# An antibody Fv against a bacterial PIN family toxin

A phenylalanine sits among the helices of this site, in a surface that mixes leucines and a tyrosine with charged arginines and glutamates. It belongs to the target, a putative PIN family toxin component of a bacterial toxin-antitoxin system. Every structure and outcome here reflects a computed view of the interface, not a laboratory measurement.

Target sequence: MIRFVPDTNVLASATIVKGSIPHQIIQAWLRGEAELATSPVLLQELYSVLSRPRIQKYQWMTPEEVAELFRLLTRLAILASGERRVQVIAADPADDFVLSAAVETQAHYIVSGDHHLLEVKAYQGGRIVTPGEFIEILKHRRQEG

Starting Fv: VH: QVQLQQSRAELARPGASVKMSCKASGYTSKYYAMQWVKQRPGQALEWIGYINPYFGIIKNNQKFKDKATLTADKSSSTAYMQLSSLTSDDSAVYYCAREESLGDYWGQGTTLTVSS VL: DIVLTQSPAILSVTPGDSVSLSCRASQSVSFLLHWYQQRSHESPRLLITYLNRRASGIPSRFSGNGSGTDFTLNINSVETEDFGMYFCQQGFSDPLTFGGGTKLEIK

HC and LC mark the binder's heavy and light chains. Numbering is sequential along each chain rather than by an antibody scheme.

## Step 1: LC R53L

Within the starting binder, LC R53L sharply decreases predicted affinity for the target. The CDR-L2 arginine hydrogen bonds to target S51, whereas the leucine variant cannot be placed reliably. Leucine is shorter and its side chain donates no hydrogen bond, so this position may need a long, polar residue.

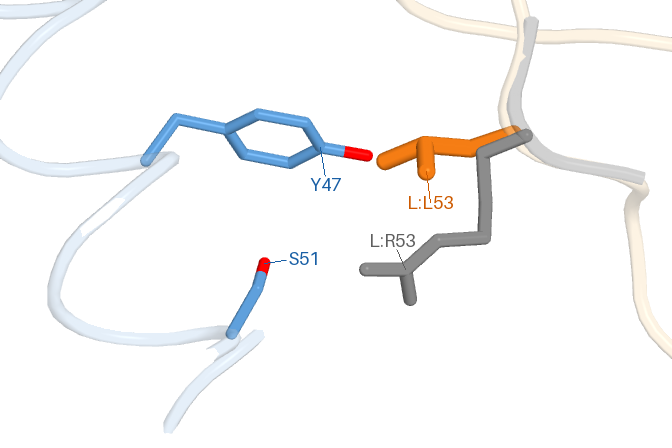
LC R53L near target Y47 and S51, with the old side chain gray, the new one orange and target residues blue. The close-ups each come from a single predicted structure, whose polar contacts are dashed; the discussion ignores those that don't recur across predictions.

## Step 2: LC Y50Q

Modelled engagement of the target wanes with LC Y50Q. The CDR-L2 tyrosine lies against target Y47 and F70. Glutamine instead makes backbone-mediated hydrogen bonds with target Y47 and A67 and rests on A67. The binder shifts, gaining a salt bridge from HC E99 to target R75 but losing the bond from LC R53 to target S51. The new polar contacts seem a poor trade for aromatic packing.

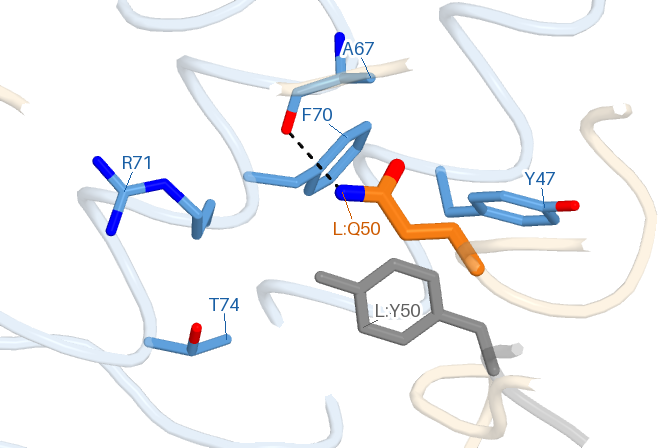
LC Y50Q with target Y47, A67 and F70.

## Step 3: HC Y50F and LC Y50W

HC Y50F with LC Y50W is expected to bind far more loosely than the best design so far. In CDR-H2, losing the hydroxyl moves a glancing contact from target R75 to L72. The LC tryptophan keeps target F70 but trades Y47 for P40 and L43, and LC R53 loses its bond to target S51. The larger ring may seat CDR-L2 badly, though neither substitution is tested alone.

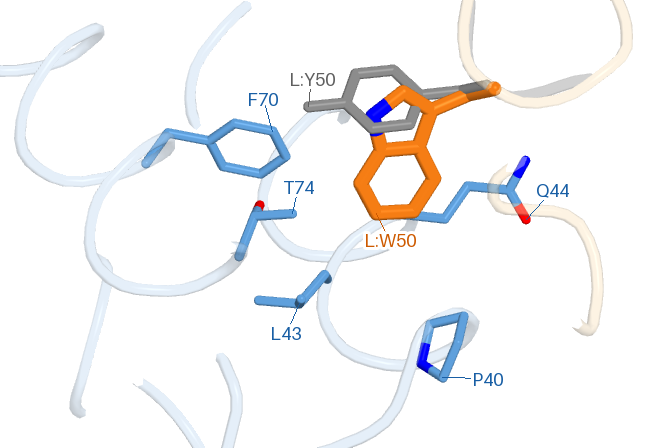
LC Y50W with target P40, L43 and F70.

## Step 4: LC R53L and LC D94E

The computed effect of LC R53L with LC D94E is strongly unfavorable for binding. The arginine's bond to target S51 and the CDR-L3 aspartate's salt bridge to target R75 disappear, and neither replacement holds a contact. HC K59 also releases the backbone of target R75, although HC E99 pairs with its side chain. Since LC R53L is already costly alone, the glutamate's share is unclear.

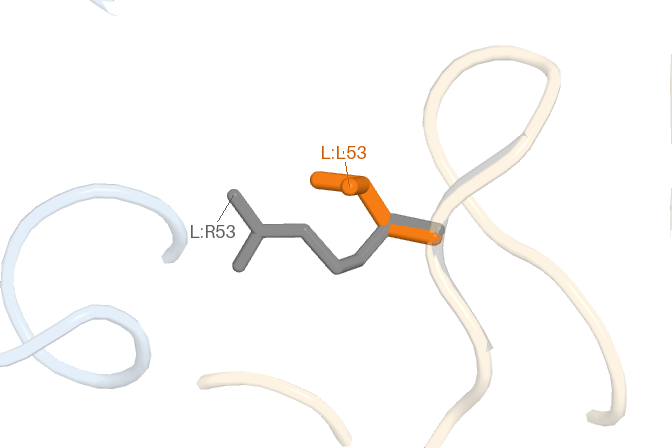
LC R53L, with no target residue near enough to draw.

## Step 5: LC L96D

The predicted outcome of LC L96D is a large loss of binding. The CDR-L3 leucine rests against target R75. Aspartate forms a salt bridge with that arginine and HC Q35 adds a hydrogen bond, but LC D94 loses its own bridge. One ion pair merely replaces another, plausibly at the cost of nonpolar packing and of stripping water from a carboxylate.

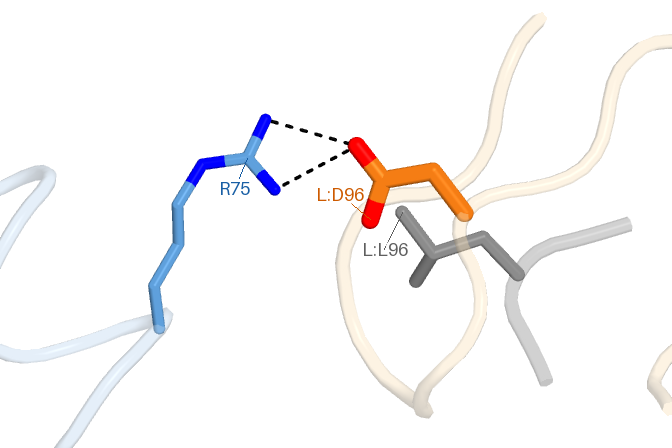
LC L96D beside target R75.

## Step 6: HC S29F

Introduced into this binder, HC S29F is a major setback for modelled binding. The CDR-H1 serine has no lasting contact with the target, yet the variant finds no dependable binding position. Contacts do not explain this, although a bulky ring could distort the loop.

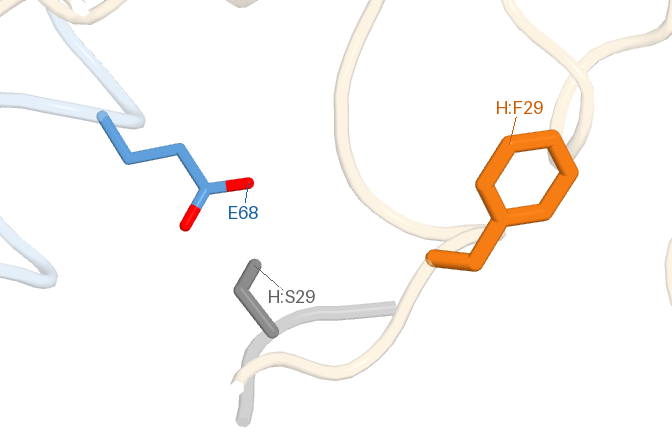
HC S29F near target E68.

## Step 7: HC E99W and LC Y50T

Together, HC E99W and LC Y50T greatly decrease predicted affinity. The CDR-H3 glutamate only grazes target R71, while the LC tyrosine covers target Y47 and F70. No trustworthy complex emerges for the variant. The missing tyrosine ring, the exchange of an acid for a bulky indole, or both could be responsible.

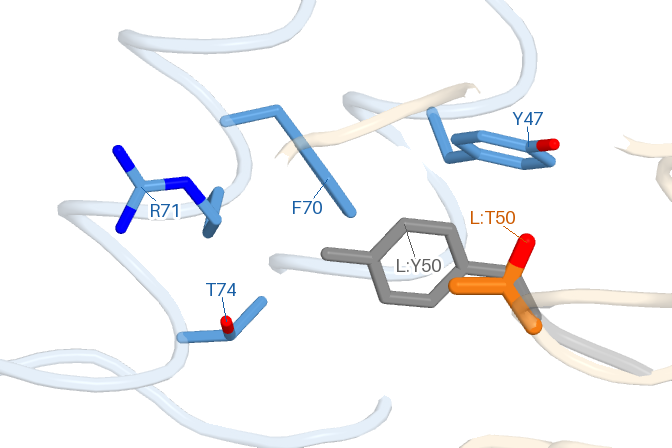
LC Y50T with target Y47, F70, R71 and T74.

## Step 8: LC F31M and LC L96F

With LC F31M and LC L96F, computed engagement wanes steeply. The CDR-L1 phenylalanine spans target L43, Q44, Y47 and F70, and the CDR-L3 leucine meets target R75. The variant's placement is uncertain. Flexible methionine may cover that patch poorly, or the new ring may crowd the arginine.

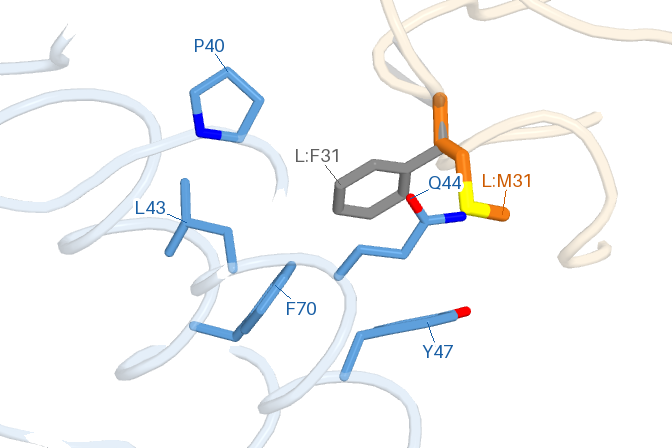
LC F31M with target L43, Q44, Y47 and F70.

## Step 9: HC S101Y

HC S101Y is predicted to bind more loosely than the best design so far. The CDR-H3 serine sits against target E64, while tyrosine reaches target A67 instead. HC K59 moves away from the like charge of target R75, but any relief is insufficient. A large ring may fit this part of the loop poorly.

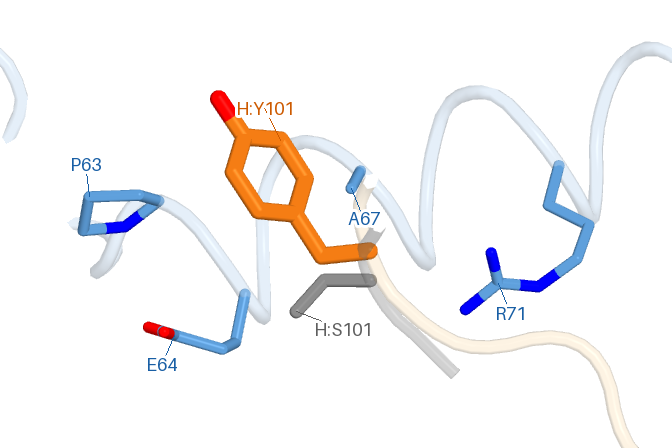
HC S101Y with target P63, E64, A67 and R71.

## Step 10: LC L32S

The modelled effect of LC L32S is highly unfavorable for binding. The CDR-L1 leucine only brushes target T74, yet with serine the Fv has no well-defined placement. Nonpolar bulk here may support the loop or fill space at the interface. The starting Fv remains the best design so far.

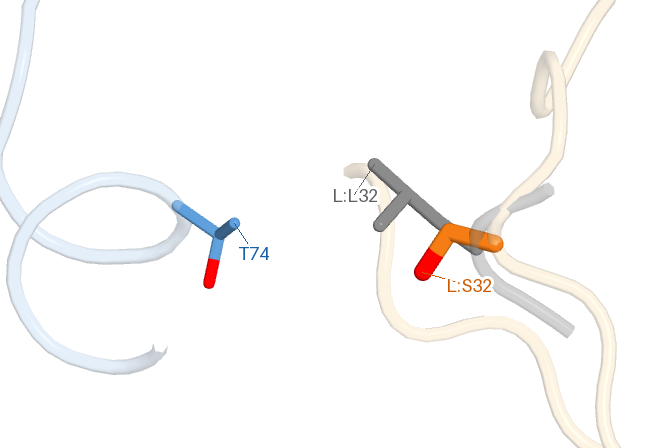
LC L32S beside target T74.

## Step 11: HC F55Y

The outcome of HC F55Y is a predicted gain in binding. The CDR-H2 ring keeps target L30 and now also meets L72, while HC K59 leaves the like charge of target R75 and settles against L76. Broader packing on these leucines may outweigh two lost links, LC R53 to target S51 and LC D94 to target R75. The substitution is carried forward.

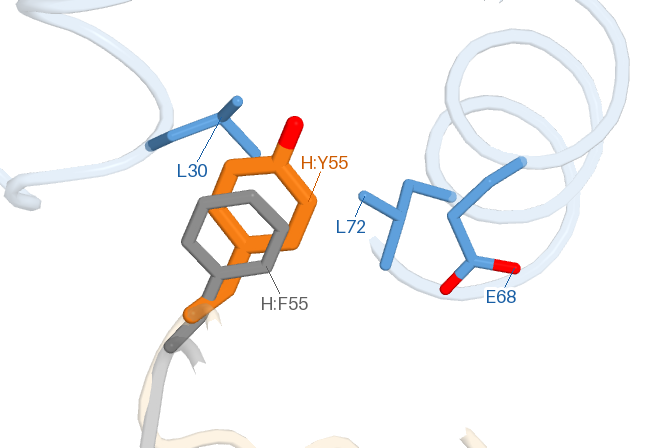
HC F55Y with target L30, E68 and L72.

## Step 12: LC G91V and LC S93G

Introduced together, LC G91V and LC S93G are an improvement for computed binding. In CDR-L3, position 91 skims target T74 both before and after, and position 93 makes no stable contact in either form. HC K59 loses its packing on target L76. The contacts do not explain the gain, though relocating a glycine may change the loop's preferred shape. Both substitutions are kept.

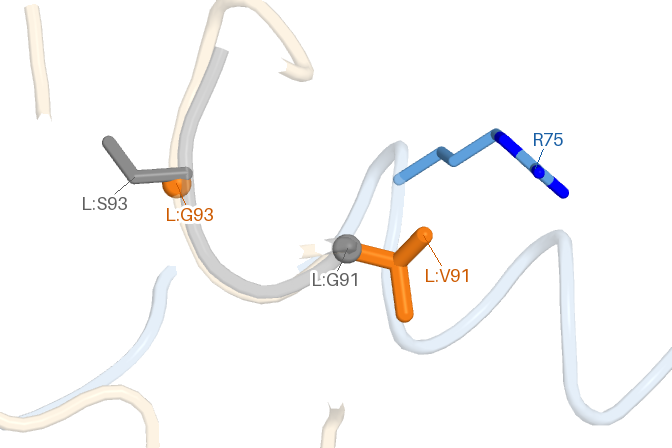
LC G91V and LC S93G near target R75.

## Step 13: LC L32F and LC F92L

The pair LC L32F and LC F92L increases predicted affinity. Where the CDR-L1 leucine lightly touches target L43 and T74, phenylalanine lies against P40, L43, F70 and T74, taking over L43 and F70 from LC F31. The smaller LC L92 keeps target P40 but gives up L79. Elsewhere, LC R53 gains a hydrogen bond to target Y47, and HC E99 loses a salt bridge to target R75. An aromatic ring may fill this patch better from position 32, but the two substitutions are not tested separately. Both are carried forward.

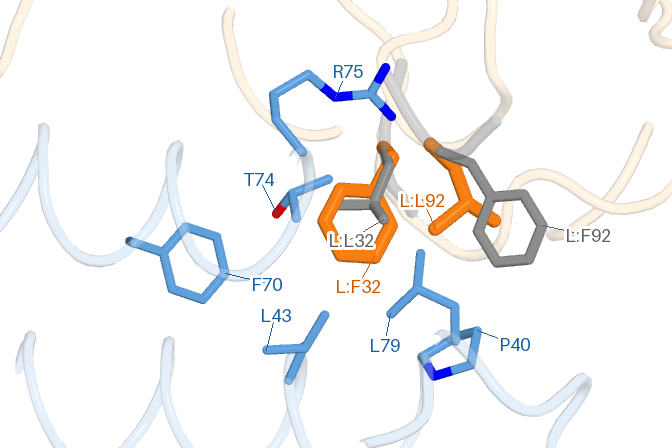
LC L32F and LC F92L with target P40, L43, F70, T74 and L79.

## Step 14: LC F31I and LC D94S

Modelled engagement wanes with LC F31I and LC D94S. Isoleucine keeps the ring's contacts with target Q44 and Y47, and serine grazes target R75, which the aspartate no longer holds. LC F32, however, loses target P40 and T74. New HC contacts, including a bridge from HC E99 to target R75, do not compensate. The LC F31 ring may brace its neighbor, though the serine could also contribute. Neither substitution is kept.

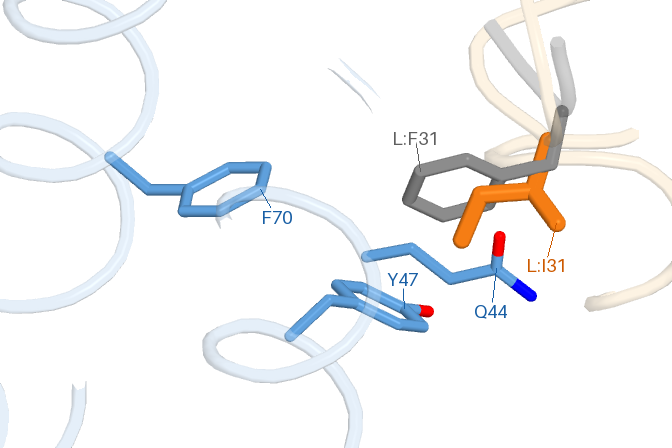
LC F31I with target Q44, Y47 and F70.

## Step 15: HC S101N

In predicted binding, HC S101N is probably indistinguishable from the best design so far. The CDR-H3 serine now rests on target P63, and asparagine does the same, suggesting that either small polar side chain fits. Serine stays.

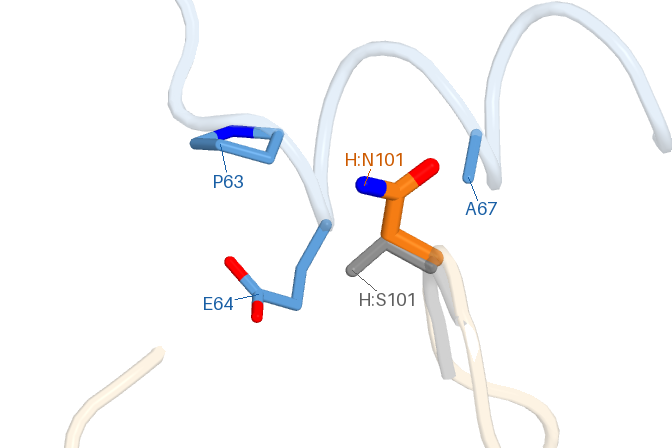
HC S101N with target P63, E64 and A67.

## The final design

The best design overall carries HC F55Y together with LC L32F, G91V, F92L and S93G. It is predicted to bind far better than the starting Fv, and its interface is modelled with confidence.

Final Fv: VH: QVQLQQSRAELARPGASVKMSCKASGYTSKYYAMQWVKQRPGQALEWIGYINPYYGIIKNNQKFKDKATLTADKSSSTAYMQLSSLTSDDSAVYYCAREESLGDYWGQGTTLTVSS VL: DIVLTQSPAILSVTPGDSVSLSCRASQSVSFFLHWYQQRSHESPRLLITYLNRRASGIPSRFSGNGSGTDFTLNINSVETEDFGMYFCQQVLGDPLTFGGGTKLEIK

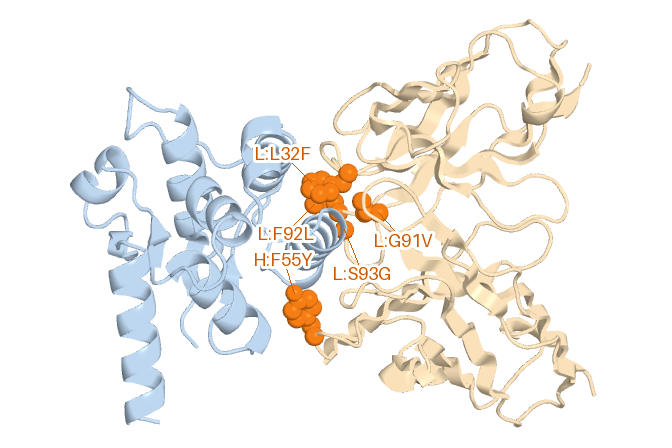
The whole final complex, with the target pale blue, the binder pale orange and side chains that differ from the start as orange spheres.

## What this target wants from a binder

The predictions favor aromatic packing on two patches. Around target F70, LC F32 covers P40, L43, F70 and T74, LC Y50 meets Y47 and F70, and LC F31 meets Q44 and Y47. LC L92 adds nonpolar contact with target P40, and the long, polar LC R53 hydrogen bonds to target Y47. On the second patch, HC Y50, Y55 and I57 together cover target L30, L72 and L76, with tyrosine preferred over phenylalanine at HC 55.

Polar side chains serve the charged surface: HC Y50 and N52 hydrogen bond to target E68, and HC E99 pairs with target R71. A salt bridge to target R75 appears dispensable, and gaining one does not ensure better predicted binding. In CDR-L3, LC V91 and G93 are favored as a pair despite making little contact.

The predictions argue against large rings at HC 29 and HC 101, serine at LC 32, leucine at LC 53 and aspartate at LC 96. Every variant that replaces LC Y50 or LC F31 also fares worse, although most carry a second substitution, so both rings are best retained.